# Design review of a minibinder against an Arsenicicoccus VapC toxin

The target was a VapC family toxin from a type II toxin-antitoxin system of Arsenicicoccus, possibly a single domain of the full protein. Its binding site was mostly helical, with aliphatic and aromatic side chains lying among several charged ones.

Target sequence: MAIDSSIVADVLIPTPRGHRALEHLDDHDLLAPQLLAIEVLSVLRGWSASGQLPAARAGAAVDRLRALPITYVDLPPLASAVWQLRRDVTPSVAAFVVVAAGAAARW

Starting binder sequence: MITRSSIKREIESRIKRVIKLIRILNRKIENGGSIEEIRKEAKKIIIELKPLMILYIILFILP

The predicted pose of the binder on its target:
Amino acid sequence: MAIDSSIVADVLIPTPRGHRALEHLDDHDLLAPQLLAIEVLSVLRGWSASGQLPAARAGAAVDRLRALPITYVDLPPLASAVWQLRRDVTPSVAAFVVVAAGAAARW
Amino acid sequence: MITRSSIKREIESRIKRVIKLIRILNRKIENGGSIEEIRKEAKKIIIELKPLMILYIILFILP
Repeated sequence: MAIDSSIVADVLIPTPRGHRALEHLDDHDLLAPQLLAIEVLSVLRGWSASGQLPAARAGAAVDRLRALPITYVDLPPLASAVWQLRRDVTPSVAAFVVVAAGAAARW
Repeated sequence: MITRSSIKREIESRIKRVIKLIRILNRKIENGGSIEEIRKEAKKIIIELKPLMILYIILFILP
């Protein structure tokens, strides 16, 4: 019984098809929870604060993030689905899973 | 130092880890692992979704 292998593959993109999808980040089909923007900012902030990324490069990345054609999914409508996953993953991870699962259902 | 190359290497490292985790999960299924063991292994894989997406986006936007 291969309960989770195909679902995991579709979500985490470990297949050749999944790798191609990751390579097309400028693809207008990119769907993410709105939390993604804050998570990206958090990483850039940490790298800048630790001296690993010059502030000017981090700022330029922030400007590019604003322009990236990501379709953001609002968080409150996800609350019930996120809550149902609370025993398995953190809410922030659950938001990414729920959005990814919704995108997979439309394929 | 954070560079496009260092980000690409981190993405590759995480993808390799995910592939390894998938192989472990499949072995546990084939060997009749308990539902709890299978769920625990699947969670390790699912947790990687967020950091991979974040890193891939940063790779695209970092000048």

The structures and binding effects described here were all computed, so experiments might show something different.

The 63-residue binder had two helices, and the second supplied most of the interface, running across target Phe96, Glu39, Val40, Trp47 and Leu68. Both binder termini lay near target Leu53 and Arg57. Each mutant was built from and compared with the incumbent, the best design up to that point.

## The second helix and the terminal loops

The first mutant combined Tyr56→Trp with Leu62→Gln, and the predicted effect was negative. Binder Tyr56 had rested on target Leu22, whereas tryptophan only grazed Leu22 and Leu25. Glutamine gave up the leucine's packing against target Leu53 and Arg57 for hydrogen bonds to Arg57 and Arg64, and binder Pro63 lost its backbone hydrogen bond to Arg57. The new polar contacts may not have repaid the lost packing.

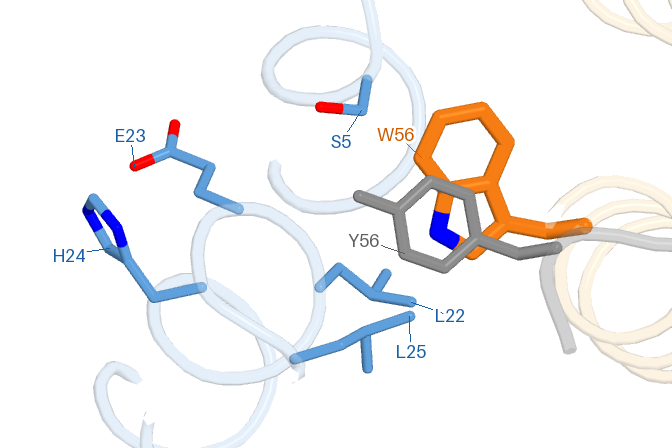
Tyr56→Trp is shown with the old side chain in gray, the new one in orange, and target residues including Leu22 and Leu25 in blue. Here and below, any dashes link polar atoms that lie close in one sampled model; the text follows the consensus of the predictions, so the two can differ.

With Tyr56→Val and Ile58→Val, predicted binding was about the same, so the starting design stayed. Binder position 56 lost its contact with target Leu22. Binder Ile58 had touched target Val40, Val43, Leu44 and Trp47, of which the shorter valine reached only Trp47. The contacts did not explain why so much packing could go at no evident cost.

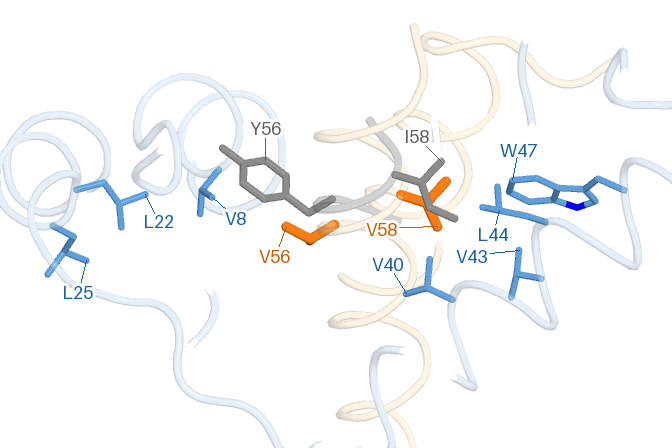
Tyr56→Val and Ile58→Val appear with target Leu22, Val40, Val43, Leu44 and Trp47.

Pairing Ile2→Tyr with Leu49→Met weakened predicted binding. Tyrosine kept the backbone hydrogen bonds to target Gln52 and Arg57 but no longer touched Leu53. Binder Leu49 had sat against target Leu12, Phe96 and Val97, while methionine met Val11 and Val97. Either mutation could have spoiled the hydrophobic fit.

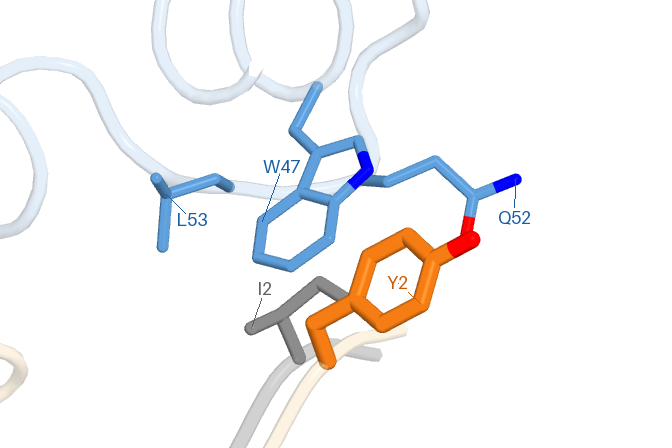
Ile2→Tyr is drawn beside target Trp47, Gln52 and Leu53.

Ile57→Glu together with Phe60→Asn had a strongly negative predicted effect. Binder Ile57 had lain against target Leu36, Val40 and Leu68, and binder Phe60 had also touched Leu68. The mutant could not be placed reliably on the target, leaving its contacts unknown. A plausible cause was the cost of stripping water from a carboxylate and an amide on a surface with few polar partners.

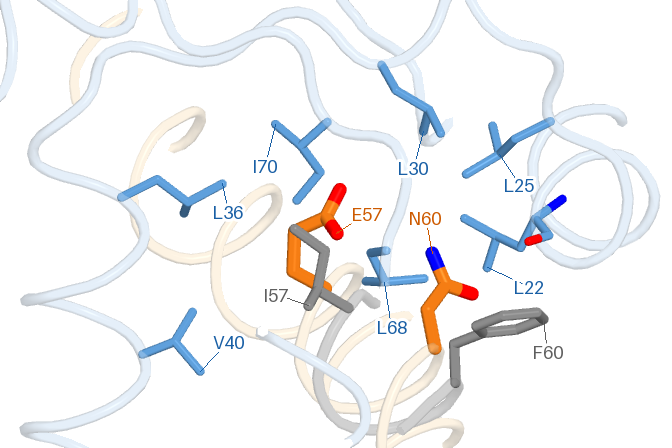
Ile57→Glu and Phe60→Asn are shown with target Leu36, Val40, Leu68 and Ile70.

The predicted effect of Ile58→Met with Phe60→Tyr was neutral, and neither was kept. Methionine covered the same target residues as isoleucine, as suits a flexible nonpolar replacement. Tyrosine retained target Leu68 and also reached Asp26, with no net gain for the pair.

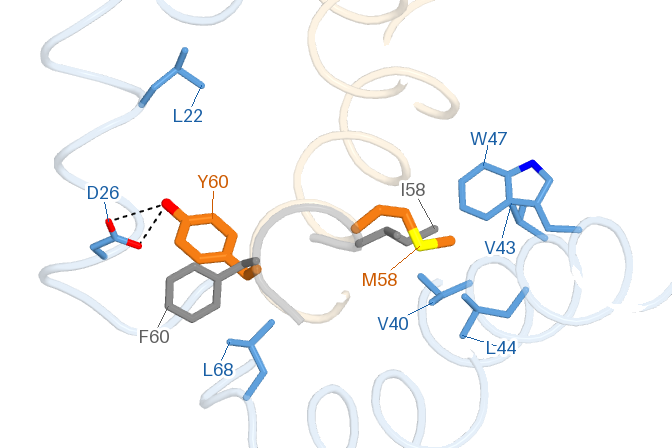
Phe60→Tyr and Ile58→Met appear among target Asp26, Val40, Val43, Leu44, Trp47 and Leu68.

Ser5→Glu and Tyr56→Arg left predicted binding essentially unchanged, and the incumbent stood. Binder position 5 made no lasting target contact in either form. Arginine leaned on target Leu22 as tyrosine had, presumably through its aliphatic stem. Taken with the earlier valine, this suggested that binder position 56 was permissive.

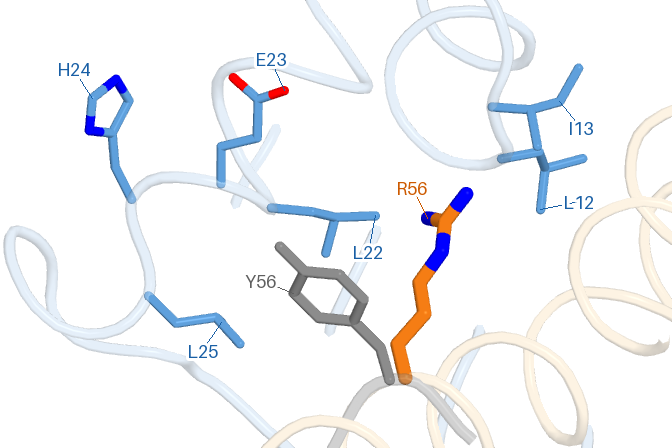
Tyr56→Arg is drawn with target Leu12, Ile13 and the stretch from Leu22 to Leu25.

Predicted binding was weaker for the mutant carrying Met53→Tyr and Ile61→Tyr. Binder Tyr53 kept target Phe96 and gained a hydrogen bond to the backbone of Leu31, but let go of Leu36. Binder Ile61 had nestled against target Ala61, Arg64 and Leu65, with a backbone hydrogen bond to Arg64; its replacement lay on Leu30 and Leu68 instead. Neighbouring binder residues also lost contacts, suggesting that the rings displaced this end of the helix.

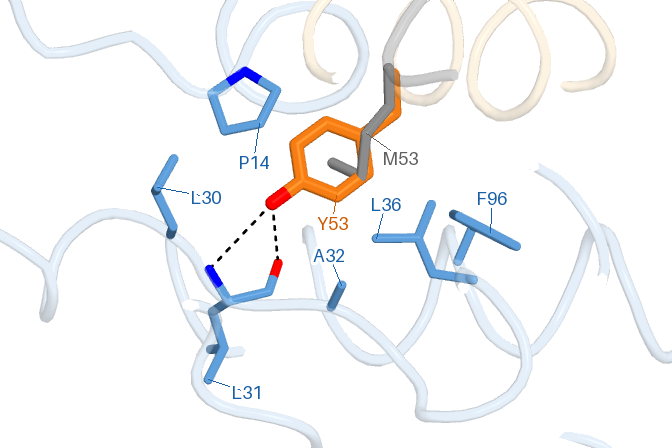
Met53→Tyr is shown near target Leu31, Ala32, Leu36 and Phe96.

## Around target Leu12, Gln52 and Glu39

Ile22→Pro with Leu52→Trp made predicted binding much weaker. Binder Ile22 had touched target Val8, and binder Leu52 had only brushed target Leu12. No dependable bound arrangement emerged for the mutant. Proline, which lacks a backbone amide hydrogen, may have disrupted the first helix, although crowding by tryptophan was also possible.

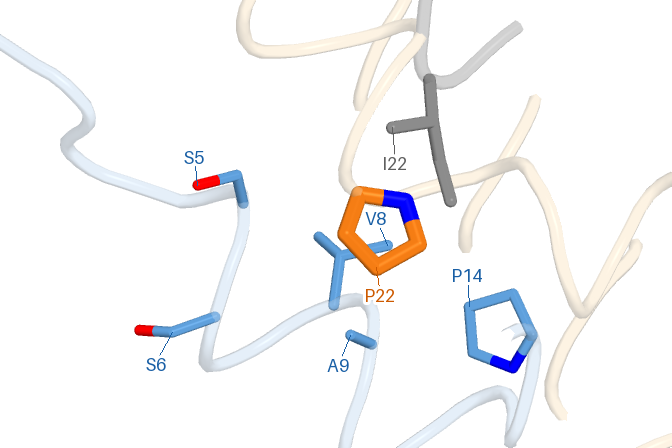
Ile22→Pro, overlaid on the incumbent's pose, is shown with target Ser5, Val8 and Ala9.

For Ile2→Val plus Ile46→Phe, the predicted effect was negligible, and the pair was not adopted. Valine preserved the backbone hydrogen bonds and the packing on target Trp47 and Gln52 while losing Leu53. Phenylalanine settled against target Leu12 and Val97, where isoleucine had only skimmed Val89, Val93 and Val97. A loss and a gain may have cancelled, or neither may have mattered much.

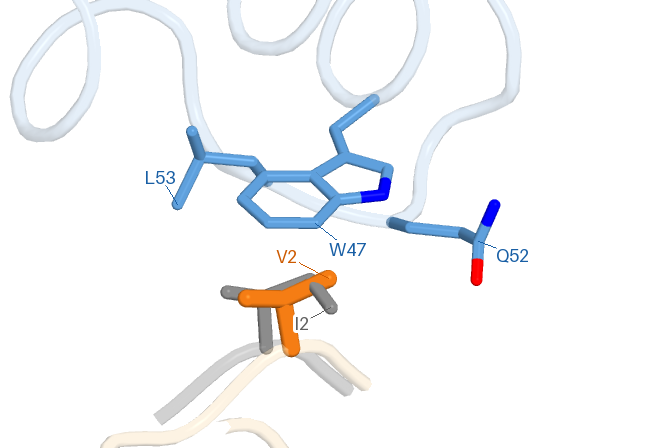
Ile2→Val appears beside target Trp47, Gln52 and Leu53.

Arg39→Lys and Lys50→Arg gave weaker predicted binding. Binder Arg39 had formed a salt bridge with target Asp88, whereas lysine found no stable partner. At binder position 50, arginine maintained the salt bridge to target Glu39, the hydrogen bond to Ser92 and the packing on Phe96. The missing Asp88 bridge was therefore the likelier cause, though it was not tested alone. Conserving a charge had not conserved its interaction.

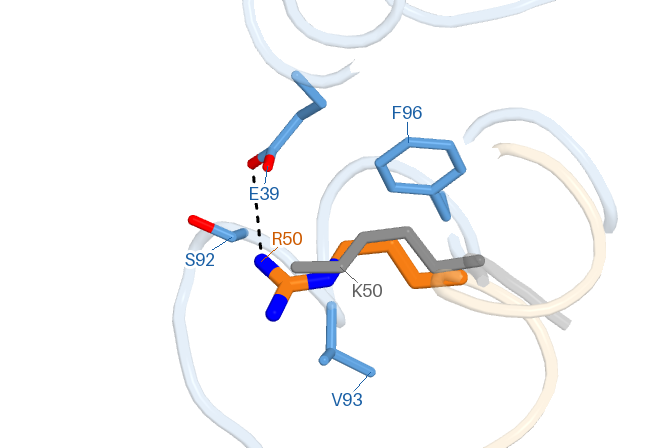
Lys50→Arg is drawn with target Glu39, Ser92, Val93 and Phe96.

Combining Ile2→Trp with Lys50→Met had a negative predicted effect. Tryptophan stayed on target Trp47 and Gln52 but lost Leu53 and the backbone hydrogen bond to Arg57. Methionine lay against target Ser92, Val93 and Phe96, yet reproduced neither the lysine's salt bridge to Glu39 nor its hydrogen bond to Ser92. Binder Leu49 also came away from target Phe96 and Val97. Leaving Glu39 without its partner plausibly contributed, and the starting design remained the incumbent.

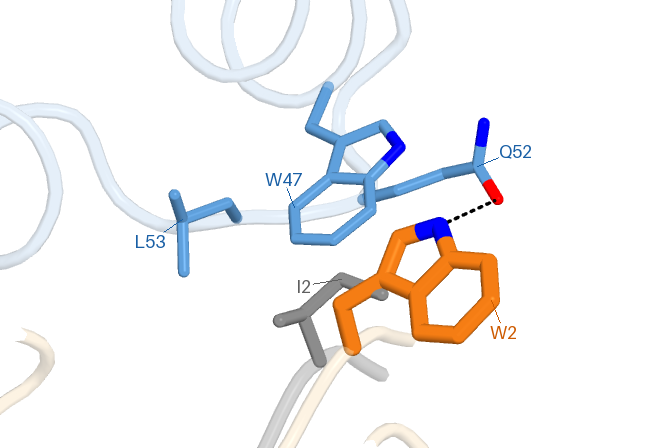
Ile2→Trp is shown alongside target Trp47, Gln52 and Leu53.

## The surface around target Arg64 and Leu68

Ile57→Val with Pro63→Asp strengthened predicted binding, and this mutant became the incumbent. Valine held on to target Leu36 and Val40 while exchanging Leu68 for Ile70. Aspartate surrendered the proline's packing, kept the backbone hydrogen bond to target Arg57 and added a salt bridge to Arg64. An acidic tail beside these arginines was an attractive explanation, but the valine's share could not be separated from it.

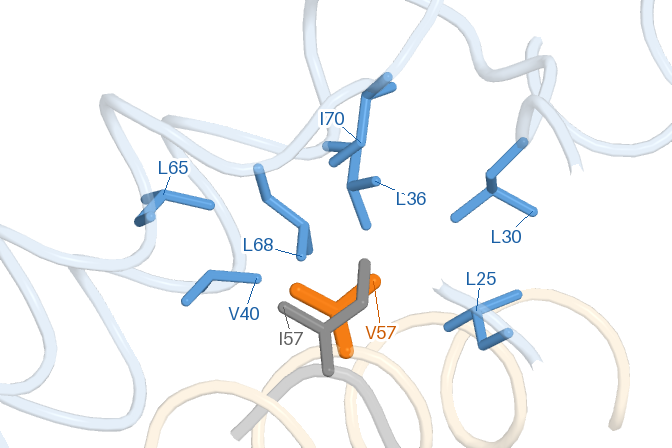
Ile57→Val appears among target Leu36, Val40, Leu68 and Ile70.

The predicted effect of Leu49→Arg and Ile61→Lys was strongly negative. In the incumbent, binder Leu49 lay on target Phe96 and Val97, and binder Ile61 on target Ala61, Arg64 and Leu65. The mutant's placement was too uncertain to assign contacts. Both mutations put positive charge where nonpolar side chains had packed, the lysine near target Arg64, which probably disfavored the complex.

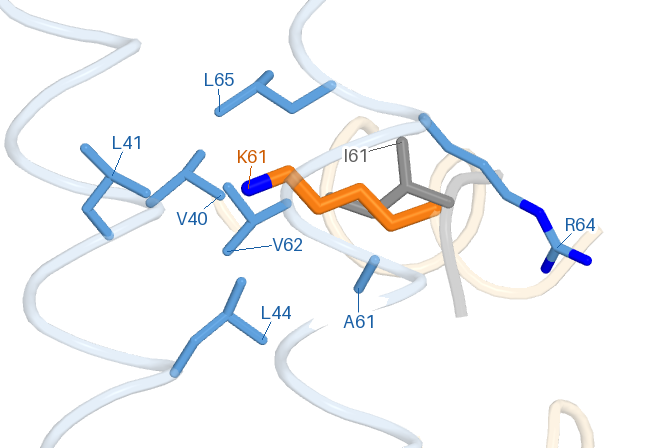
Ile61→Lys, superimposed on the incumbent's pose, is drawn with target Leu44, Ala61, Arg64 and Leu65.

Asn26→Gln and Ile61→Trp produced much weaker predicted binding. Binder Asn26 had touched target Ala2 and Ile3 and hydrogen-bonded to the Ile3 backbone, all of which glutamine lost. Tryptophan retained the interactions with target Arg64 but left Ala61 and Leu65 for Leu68. The resemblance to tyrosine at binder position 61 suggested that rings fitted poorly there, although each came with another mutation.

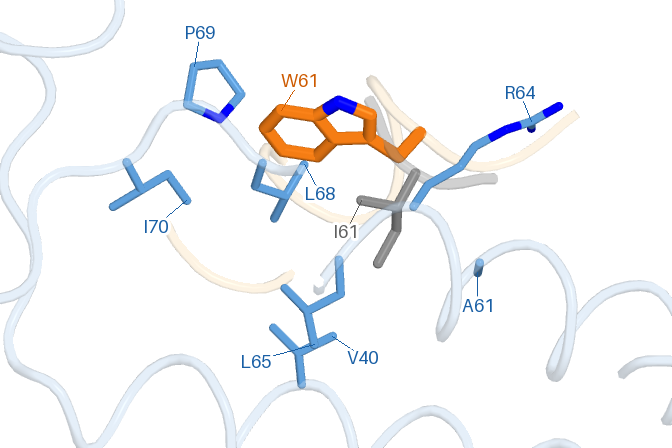
Ile61→Trp is shown with target Ala61, Arg64, Leu65 and Leu68.

Ala42→Thr with Phe60→Ile had a positive predicted effect, and both were carried forward. Threonine made glancing contact with target Ile3, where alanine had made no steady contact. Binder Phe60, which in the incumbent lay against target Leu22, Glu23 and Leu25, gave way to an isoleucine on Leu68. Binder Tyr56 picked up target Leu30, while the first helix shed some contacts. The smaller residue at position 60 may have let the second helix seat better.

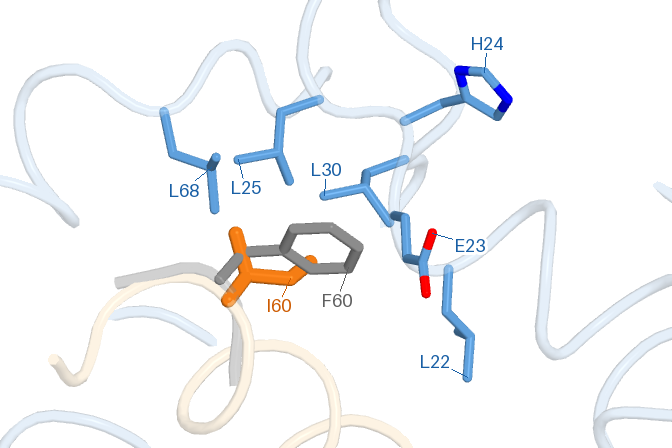
Phe60→Ile appears with target Leu22, Glu23, Leu25, Leu30 and Leu68.

Predicted binding held level with Leu49→Ser and Ile61→Leu, so the incumbent was retained. Serine barely reached target Leu12, Phe96 and Val97, against which leucine had packed. Binder Leu61 preserved the isoleucine's contacts and added target Leu68, consistent with a preference for aliphatic side chains there. Either the packing at binder position 49 was dispensable, or gains elsewhere, including first-helix contacts with target Val8, offset its loss.

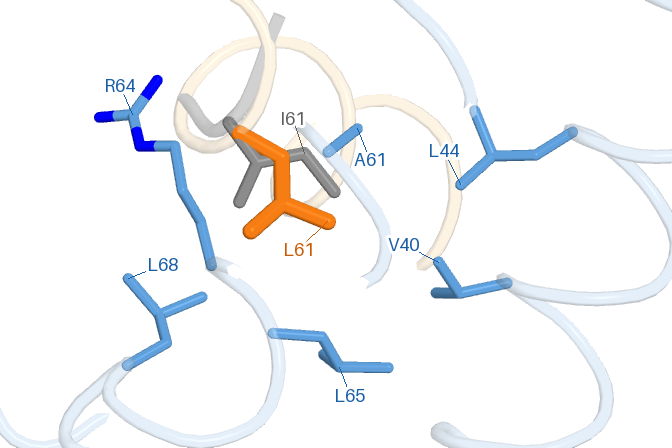
Ile61→Leu is drawn among target Ala61, Arg64, Leu65 and Leu68.

## The patch around target Asp88 and Val97

Lys43→Ala and Ile46→Tyr gave stronger predicted binding and a new incumbent. Alanine still touched target Asp88 but gave up the salt bridge that lysine had made in the previous incumbent. Tyrosine kept the isoleucine's contact with target Val97 and extended to Val89. Broader coverage of these valines may have outweighed the lost ion pair, and alanine's preference for helices could also have helped.

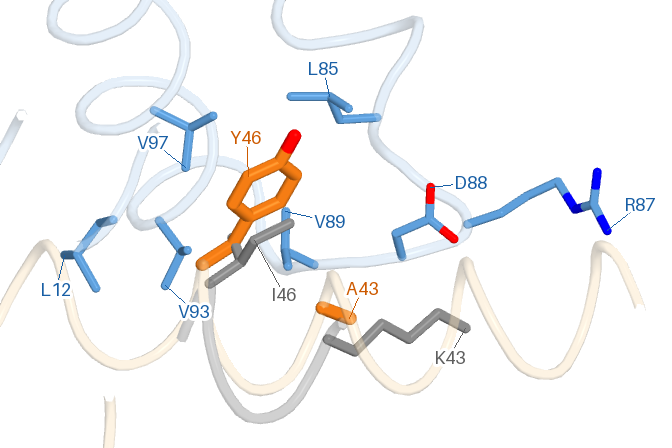
Ile46→Tyr and Lys43→Ala are shown with target Asp88, Val89, Val93 and Val97.

Tyr46→Leu with Ile60→Leu had no appreciable predicted effect, and the incumbent stayed. Binder Leu46 kept target Val97 but lost Val89, while binder Leu60 rested on target Leu68 as isoleucine had. This cautioned against crediting the preceding gain to the Val89 contact alone.

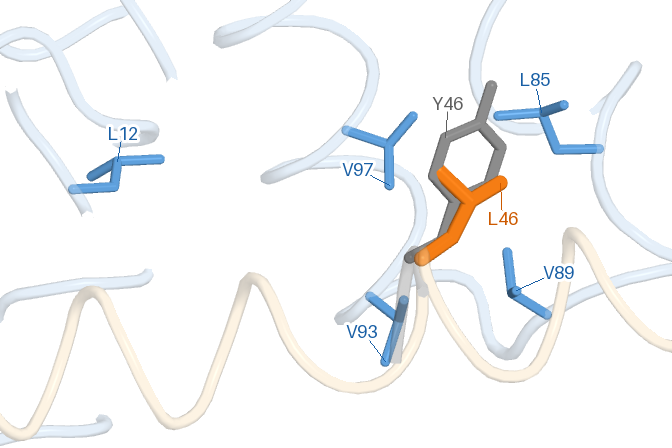
Tyr46→Leu appears with target Leu12, Val89, Val93 and Val97.

## The interface as a whole

The best design carried Ala42→Thr, Lys43→Ala, Ile46→Tyr, Ile57→Val, Phe60→Ile and Pro63→Asp. Its predicted binding was much stronger than that of the starting design, and its interface was modelled with confidence.

Final binder sequence: MITRSSIKREIESRIKRVIKLIRILNRKIENGGSIEEIRKETAKIYIELKPLMILYVILIILD

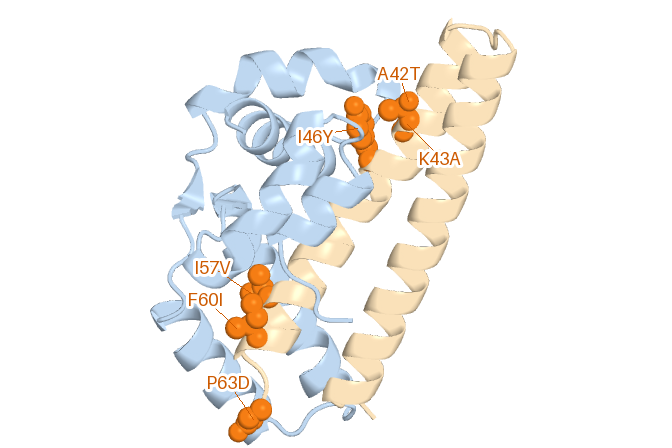
The final complex is shown with the target in pale blue, the binder in pale orange and side chains that differ from the start as orange spheres.

The predictions favored a nonpolar face on the binder's second helix, with Met53, Ile54, Val57 and Ile58 covering target Leu36, Val40, Val43 and Trp47. Isoleucine or leucine suited binder position 60, against target Leu68, and binder position 61, against target Ala61 and Leu65. Tyrosine or leucine served at binder position 46, over target Val97, and isoleucine or valine at binder position 2, whose backbone paired with target Gln52. Binder position 56 accepted valine or arginine, and position 49 accepted serine alongside Leu61.

Around that face, the favored designs matched charges: binder Arg39 with target Asp88, binder Lys50 with target Glu39, and binder Asp63 with target Arg64. The bridge from binder Lys43 was expendable. The predictions disfavored mutants that broke the bridges from binder position 39 or 50, put charges at 49, 57 or 61, placed aromatic rings at 2 or 61, or introduced proline into the first helix. Because every mutation was made as part of a pair, these preferences remained inferences about the individual positions.